# Mutating an antibody Fv against Immunity protein 35

The target was Immunity protein 35 from Agrococcus, possibly just one domain of it: MDAEREASPGISRERALEIVRLMLDALEAQSGARYAIFDGERGIDGILDHGDVWIVVWNAADFVATGDARRMLIGAGPYLVAKDDGAVAMLPSAFPVDEGVSRWRASRGR

The starting Fv, numbered sequentially along each chain, was: VH: DVKLVESGGGLVKLGGSLKLSCAASGFTLSSYAMSWVRQTPEKRLELVATIFHIGNIVYHPDTMKGRFTISRDNAKNTLYLQMSSLKSEDTALYYCARGLYWLPYVFEYWGQGTTLTVSS VL: DVVMTQTPLSLPVSLGDPASISCRSSQSVLDLLGNEFLHWYLQKPGQSPKLLIYKVSNRFSGVPDKFSGSGSGTDFTLKISRVEAEDQGVYFCSQVHYADLTFGGGTKLEIK

Predicted complex (target, then binder):
């Protein structure tokens, strides 16, 4: 027990989902819309293990529930959650995940 | 280098059918939202269909709905547009275009286009 | 449906002069997340469209800084600080509302 408590294993998958749910709750409070993390239905996974980060994929709740493209929120970039310290950022919508993560790593190392 | 090459255009009679292809190279087609955009003889640009990288979800504007079907073959890295019940208004130059990853309608790459002419 | 209106339809410009192109939307482009998906393209004669500006004011990679976009809500402007022969063509704005994309009718820029 001591090694597990002293050597934190980092942010778990479940904790990353909780962190992003709180970020979405704040967005909902500001926008008045409803948002959801994808749940694996329709072949869309809501969380991806990307090495040292979690990638959490979300959209409008209506779109997540129905798959209706007319309800899709355009430009909703995924959240990144760092496994080491739980730092959170929304990835820029202009880049693929790999490039967005690389840019984020660079910004934090300097 | 990213390239998009459309093909399959031609002359088709009213009510006919035609399938357009867009061969993609230099990137993985399934990783990006892909769209068909047409340019009418009056030079107006119109969205025809989009297939999104998320879940292969498709969108067709109401004016195209039921007549056009966008699809892709990831093994061939090729985008398709199946068109049926063609009308004179469908005469246009058809482009395939690649959106930015999370900005599907910011078209950073366009093909050269393939022309469809619908005749009586 | 959103209607995008570009003015002017034809824009003759002397070489080296500035140019300004207007794009007006029938309803606000601002979405619930605070984004404005208003984009600008240039189609040179005989070519496909090329992206210039996305999200109102972001120059796409390789686009010279003589191109600038501005505006908000329903009114948007593309400015060219010094027009050169290679800037000739038709300029299109576009807007996105959910999955729906609408282009403006185009502005033809010509050197006179």
């Amino acid at each position: 027990m001591d090694a597990e408590r002293e050597a934190s294993p980092g942010i778990s998958r479940e904790r990353a989902l909780e962190i992003v749910r709180l970020m979405l709750d704040a967005l909902e409070a500001q926008s008045g819309a409803r948002y959801a993390i994808f749940d694996g239905e329709r072949g869309i996974d809501g969380i991806l293990d990307h090495g040292d980060v979690w990638i959490v994929v979300w959209n409008a709740a209506d779109f997540v529930a129905t798959g209706d493209a007319r309800r899709m929120l355009i430009g909703a970039g995924p959240y990144l959650v760092a496994k080491d310290d739980g730092a959170v950022a929304m990835l820029p919508s202009a880049f693929p995940v790999d490039e967005g993560v690389s840019r984020w790593r660079a910004s934090r190392g300097r | 280098d990213v390239k998009l090459v459309e093909s399959g255009g031609g002359l088709v009679k009213l009510g006919g059918s035609l399938k357009l292809s867009c061969a993609a190279s230099g990137f993985t087609l399934s990783s990006y939202a892909m769209s068909w955009v047409r340019q009418t003889p009056e030079k107006r640009l119109e969205l025809v269909a989009t297939i999104f990288h998320i879940g292969n979800i498709v969108y067709h504007p109401d004016t195209m709905k039921g007549r056009f079907t966008i699809s892709r073959d990831n093994a061939k890295n090729t985008l398709y547009l199946q068109m049926s019940s063609l009308k004179s208004e469908d005469t246009a130059l058809y482009y395939c275009a690649r959106g930015l990853y999370w900005l599907p309608y910011v078209f950073e790459y366009w093909g050269q286009g393939t022309t469809l002419t619908v005749s009586s | 449906d959103v209607v995008m209106t570009q003015t002017p339809l034809s824009l003759p410009v002397s070489l080296g002069d500035p140019a300004s192109i207007s794009c007006r939307s029938s309803q606000s482009v601002l979405d619930l997340l605070g984004n404005e998906f208003l984009h600008w393209y240039l189609q040179k004669p005989g070519q496909s469209p090329k992206l210039l500006i996305y999200k109102v004011s972001n120059r796409f990679s390789g686009v010279p800084d003589k191109f600038s976009g501005s505006g908000s809500g329903t009114d948007f402007t593309l400015k060219i600080s010094r027009v050169e022969a290679e800037d000739q063509g038709v300029y299109f704005c576009s807007q996105v509302h959910y999955a729906d994309l609408t282009f403006g009718g185009g502005t033809k820029l010509e050197i006179k």

All the structures and binding effects here were predicted by computation, and none was measured.

## Design 1: VH Leu100 to Arg and VH Pro104 to Tyr

In CDR-H3, Leu100 rested against target Ala94, and Pro104 against target Ile74. Compared with the baseline (the best design so far, here the starting Fv), the pair produced about equivalent predicted binding and was not kept.

Arg100 still met Ala94, while Tyr104 reached both Met72 and Ile74 of the target. VL Ala99 picked up target Ala69, but VL Val96 lost Ile74, so the gains and losses may have cancelled.

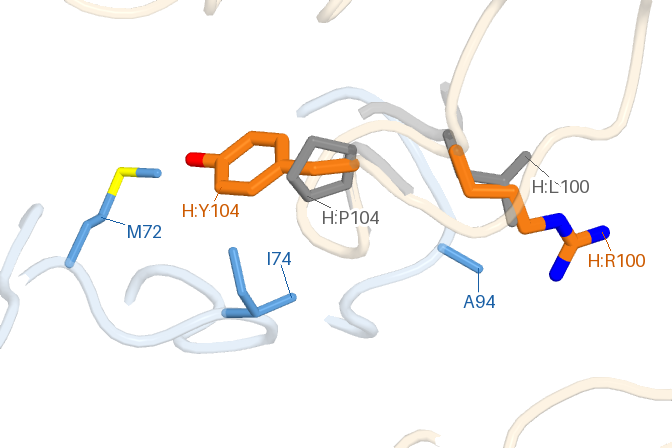
VH Leu100 to Arg and VH Pro104 to Tyr are shown by target Met72, Ile74 and Ala94, with old side chains gray, new ones orange and target residues blue. Throughout, dashed lines are the polar contacts of just the one model drawn; a bond that most other predictions lack is treated as absent in the text.

## Design 2: VL Val96 to Trp

Val96, in CDR-L3, also leaned on target Ile74. The predicted effect of Trp on binding was unfavorable, so Val stayed.

The indole found no partner beyond Ile74, while VH Ile57 lost target Gly67 and VH Leu100 lost target Ala94. The extra bulk probably nudged the Fv out of position.

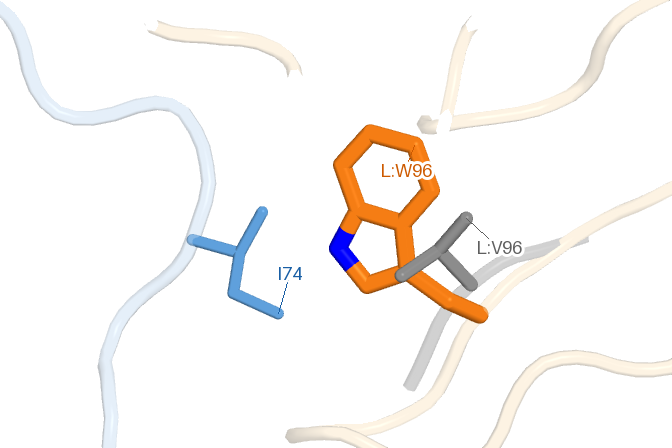
VL Val96 to Trp is shown beside target Ile74.

## Design 3: VH Ile57 to Leu and VH Trp102 to Gln

Ile57, in CDR-H2, covered target Phe63, Gly67 and Ala69. Trp102, in CDR-H3, lay against target Val57, Gly77, Pro78 and Ser93, with backbone-to-backbone hydrogen bonds to Gly75 and Ser93. Carrying both mutations, the Fv formed a far weaker predicted interaction than the baseline, and both were dropped.

The complex could not be modelled reliably, so the new contacts were unknown. Losing the indole was the likelier cause, since flexible, polar Gln is a poor substitute for a broad, flat ring, but neither mutation was tested alone.

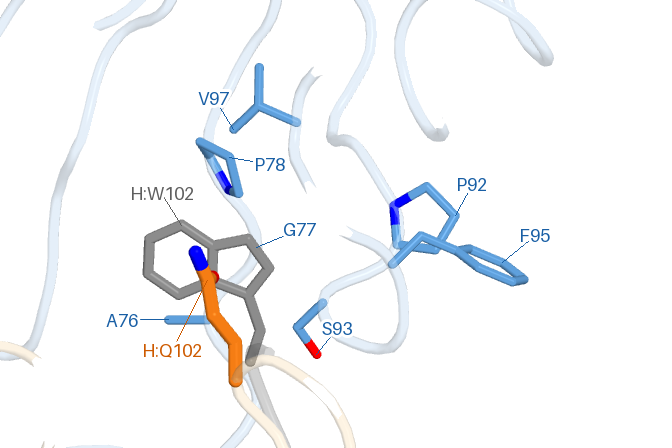
VH Trp102 to Gln is shown among target residues including Gly77, Pro78, Ser93 and Phe95.

## Design 4: VH Tyr32 to Lys and VL Leu32 to Met

VH Tyr32, in CDR-H1, only grazed target Pro96, and VL Leu32, in CDR-L1, brushed target Ser31, Ala33 and Tyr35. The double mutant roughly preserved predicted binding, and the baseline stood.

Lys made no lasting contact, while Met settled against target Ala33 and Leu73. Both positions seemed peripheral enough to absorb these changes.

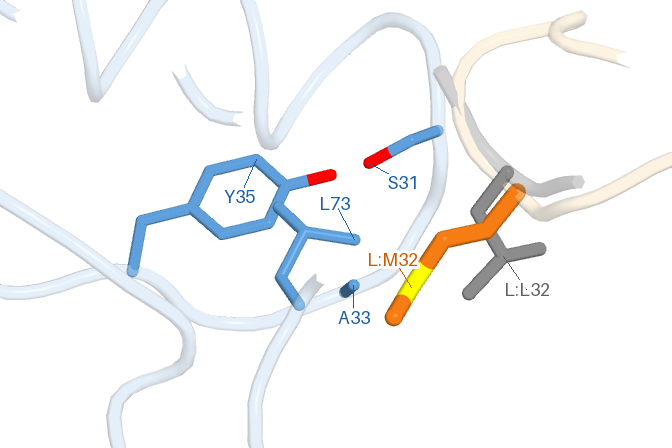
VL Leu32 to Met is shown near target Ser31, Ala33, Tyr35 and Leu73.

## Design 5: VH Ile57 to Val

This mutation trimmed one carbon from the side chain covering target Phe63, Gly67 and Ala69. Against the baseline, it was predicted to leave the Fv an essentially unchanged binder, and it was not adopted.

Val held Phe63 and Ala69 but no longer reached Gly67, and contacts elsewhere shifted both ways. A smaller beta-branched side chain apparently served this hydrophobic patch about as well.

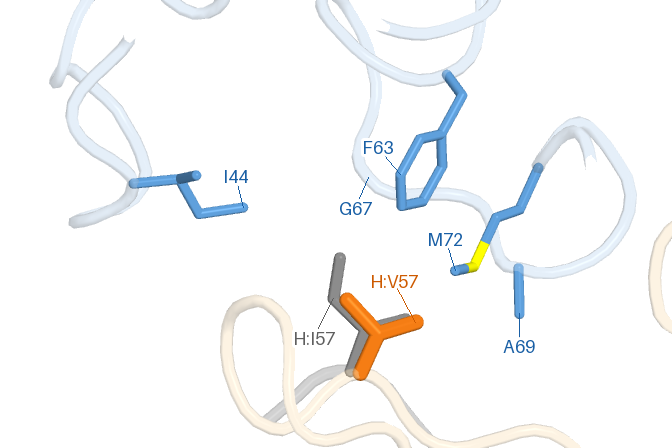
VH Ile57 to Val is shown with target residues including Phe63, Gly67 and Ala69.

## Design 6: VH Tyr101 to Val and VL Phe37 to Tyr

Tyr101, in CDR-H3, sat against target Phe95 and Pro96, while Phe37, in CDR-L1, touched target Ile74 and Gly75. Together the mutations gave much the same predicted binding as the baseline and were set aside.

Val101 kept both partners, suggesting that the ring was dispensable. Tyr37 and VH Trp102 gained hydrogen bonds to the target backbone at Ile74 and Phe95 respectively, while VH Leu103 lost target Ala94. New hydrogen bonds do not always pay, because the groups involved must first give up water.

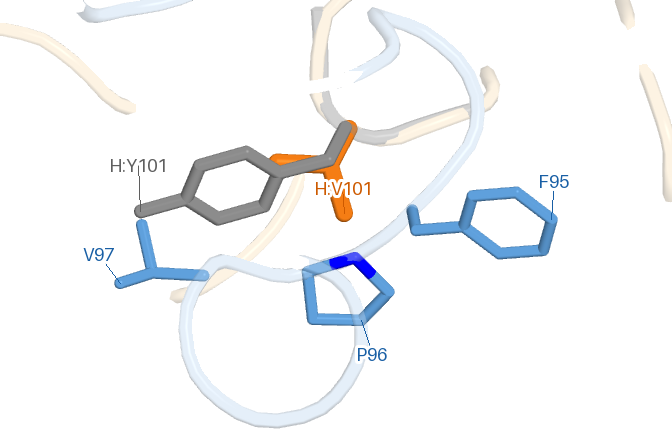
VH Tyr101 to Val is shown next to target Phe95, Pro96 and Val97.

## Design 7: VL Asp31 to Met

Asp31, in CDR-L1, made only glancing contact with target Ile74. Met had no appreciable effect on predicted binding, so Asp remained.

Met never settled on the target, and contact with target Leu73 simply passed from VL Leu33 to VL Leu32. The added hydrophobic surface presumably went unburied.

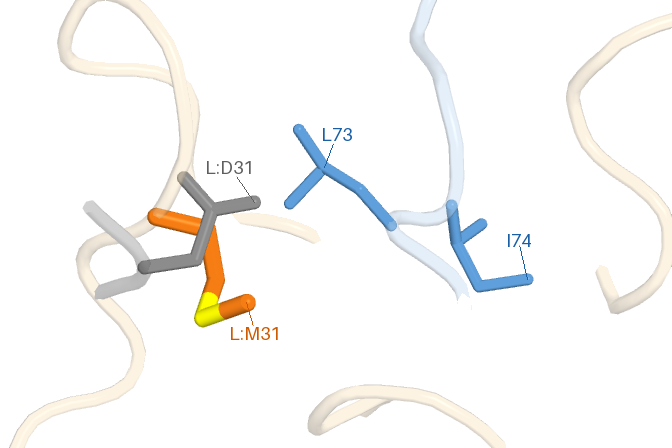
VL Asp31 to Met is shown near target Leu73 and Ile74.

## Design 8: VH Pro104 to Ala and VL Tyr98 to Ser

Pro104 bore on target Ile74, and Tyr98, in CDR-L3, skimmed target Arg70, Arg71, Met72 and Ile74. With both mutations, the Fv formed a stronger predicted interaction, and this design became the baseline.

Ala104 only brushed Ile74 and Ser98 only brushed Arg70, but VH Phe52 now reached Ile74. The smaller side chains may have let this target loop seat better. The contacts explained little, however, and neither mutation could be credited separately.

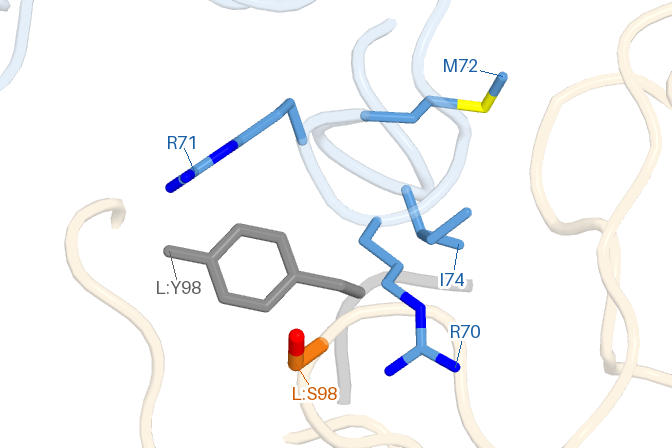
VL Tyr98 to Ser is shown alongside target Arg70, Arg71, Met72 and Ile74.

## Design 9: VH Phe52 to Tyr and VH Tyr101 to Arg

Phe52, in CDR-H2, nestled against target Met72 and Ile74, and Tyr101 still lay on target Phe95 and Pro96. This mutant showed greatly diminished predicted binding and was discarded.

Tyr52 kept only Met72, while Arg101 left Phe95 and Pro96 and just grazed target Ser93 and Val97. Both mutations brought polar groups to nonpolar surfaces, and either could have been responsible.

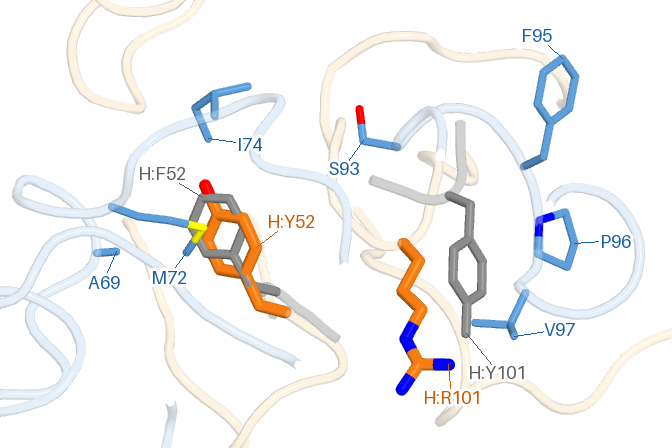
VH Phe52 to Tyr and VH Tyr101 to Arg are shown with target residues including Met72, Ile74, Phe95 and Pro96.

## Design 10: VH Tyr101 to Ser and VL Leu32 to Pro

Tyr101 again started on target Phe95 and Pro96, with Leu32 in faint contact with target Ser31 and Ala33. Against the baseline, the pair was predicted to make the Fv a better binder, and both mutations were carried forward.

Ser101 tucked against target Ala94 and Phe95 and hydrogen-bonded to the Phe95 backbone, while VH Trp102 gained contact with target Val57. Pro32 touched the target only lightly. Ser may have let CDR-H3 sit closer, or Pro may have stiffened CDR-L1; the design could not separate the two.

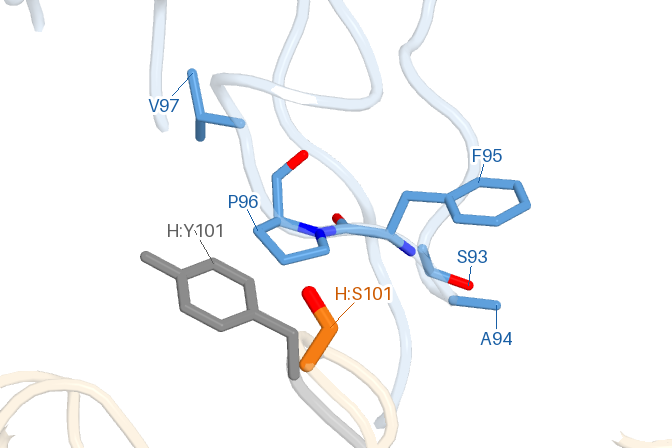
VH Tyr101 to Ser is shown beside target residues Ser93 through Val97.

## Design 11: VH Leu100 to Gln

Leu100 had just target Ala94 for a partner. Compared with the baseline, Gln produced tighter predicted binding, making this the new baseline.

Gln kept Ala94, reached target Ser93 and hydrogen-bonded to it. VH Ser31 and Tyr32 closed onto target Pro96, and the hydrogen bond to the target Phe95 backbone passed from VH Ser101 to Trp102. The amide probably suited Ser93, supplying a bond that Leu could not make and Arg had not made.

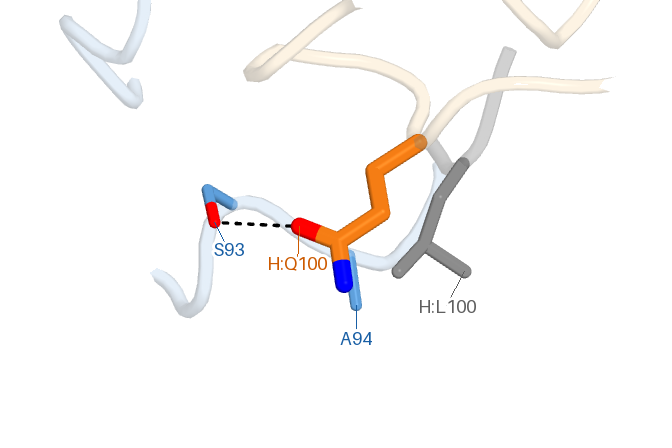
VH Leu100 to Gln is shown with target Ser93 and Ala94.

## Design 12: VH Ile54 to Leu

Ile54, in CDR-H2, rested on target Phe38 and Ile44. Its isomer had little effect on predicted binding and was not retained.

Leu met the same residues, although VL Pro32 slipped off target Ala33. This greasy patch seemed indifferent to where the side chain branched.

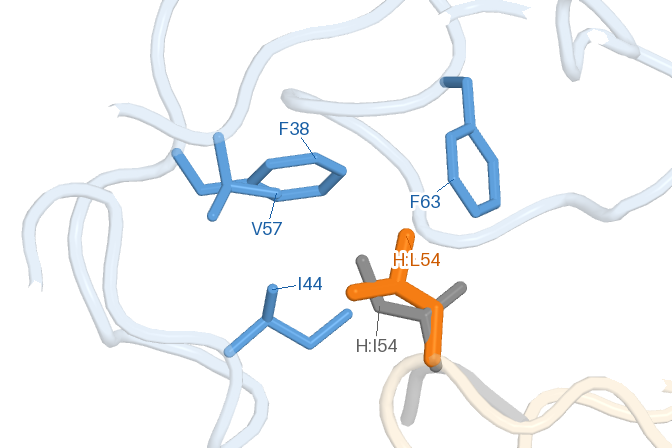
VH Ile54 to Leu is shown near target Phe38, Ile44, Val57 and Phe63.

## Design 13: VH Ser101 to Trp

Ser101 now lay against target Phe95 and Pro96, its backbone hydrogen-bonded to that of target Ser93. Carrying Trp, the Fv formed a much weaker predicted interaction than the baseline, so Ser stayed.

Trp gave up those contacts for target Val97. VH Trp102 also lost its bond to Phe95, and VH Ser31 lost Pro96. Ser, Val and even Tyr had fitted here, so the larger indole probably could not fit without displacing the loop.

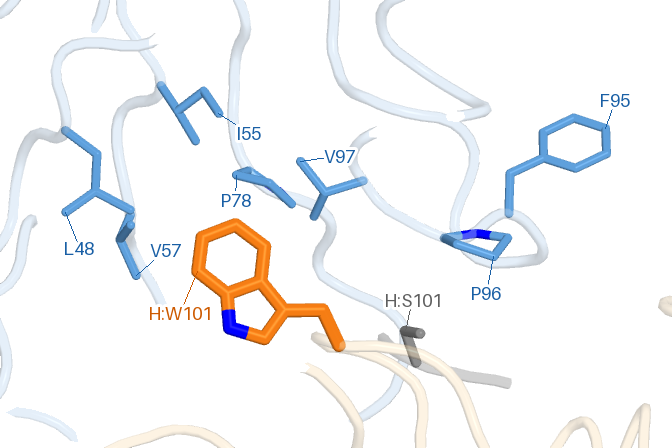
VH Ser101 to Trp is shown among target residues including Phe95, Pro96 and Val97.

## Design 14: VL Leu33 to Phe and VL Ser98 to Ile

Leu33, in CDR-L1, fitted against target Leu27, Tyr35 and Leu73, while Ser98 lightly touched target Arg70 and Met72. The double mutant had sharply diminished predicted binding and was not kept.

Phe33 added target Trp58 and Ile98 pressed against Arg70, while VL Pro32 lost target Ala33. Crowding at either site was possible, but the contacts did not explain so large a drop.

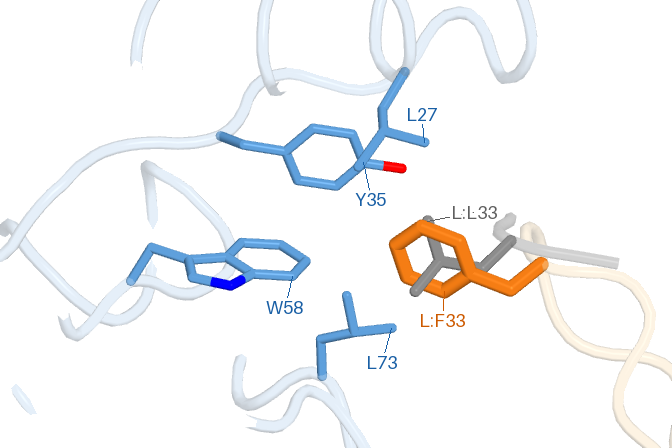
VL Leu33 to Phe is shown with target Leu27, Tyr35, Trp58 and Leu73.

## The final design

Design 11 was the best overall, with a confidently modelled interface and far better predicted binding than the starting Fv. It carried VH Leu100 to Gln, Tyr101 to Ser and Pro104 to Ala, plus VL Leu32 to Pro and Tyr98 to Ser.

Its sequence was: VH: DVKLVESGGGLVKLGGSLKLSCAASGFTLSSYAMSWVRQTPEKRLELVATIFHIGNIVYHPDTMKGRFTISRDNAKNTLYLQMSSLKSEDTALYYCARGQSWLAYVFEYWGQGTTLTVSS VL: DVVMTQTPLSLPVSLGDPASISCRSSQSVLDPLGNEFLHWYLQKPGQSPKLLIYKVSNRFSGVPDKFSGSGSGTDFTLKISRVEAEDQGVYFCSQVHSADLTFGGGTKLEIK

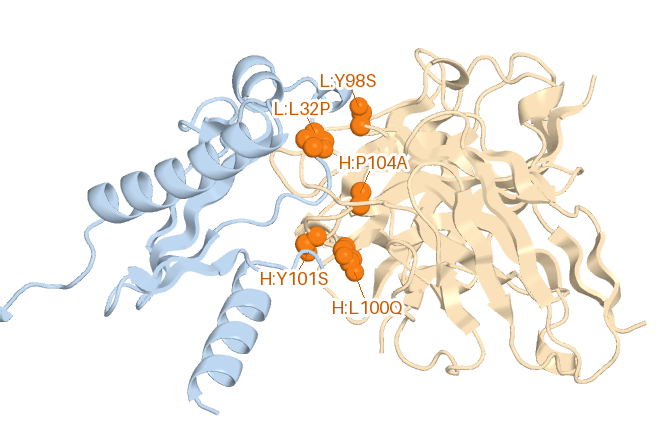
The whole final complex is shown with the target pale blue, the Fv pale orange and the mutated side chains as orange spheres.

## What this target wants from a binder

The predictions favored a close fit of CDR-H3 along target Ser93 to Pro96. That meant a neutral hydrogen-bonding Gln at VH 100, a small residue such as Ser at VH 101, and Trp at VH 102 against target Val57, Gly77 and Pro78. Of the retained mutations, only Gln100 was shown to help by itself.

Elsewhere, they favored keeping hydrophobic side chains: VH Phe52 at target Met72 and Ile74, Ile or Leu at VH 54 by target Phe38 and Ile44, and Ile or Val at VH 57 by target Phe63 and Ala69. VL Leu33 covered target Leu27, Tyr35 and Leu73, while VL Phe37 and Val96 met Ile74. Small residues at VH 104 and VL 98 were favored as a pair. Target Arg70 lay against VH Tyr59 and formed a salt bridge with VH Asp62, although neither position was varied.

The clearest thing to avoid was Trp at VH 101 or VL 96. Gln at VH 102, Arg at VH 101, Tyr at VH 52, Leu at VH 57, Phe at VL 33 and Ile at VL 98 were also suspect, though each appeared only in a pair. Overall, predicted binding depended more on how well the loops fitted than on adding hydrophobic bulk.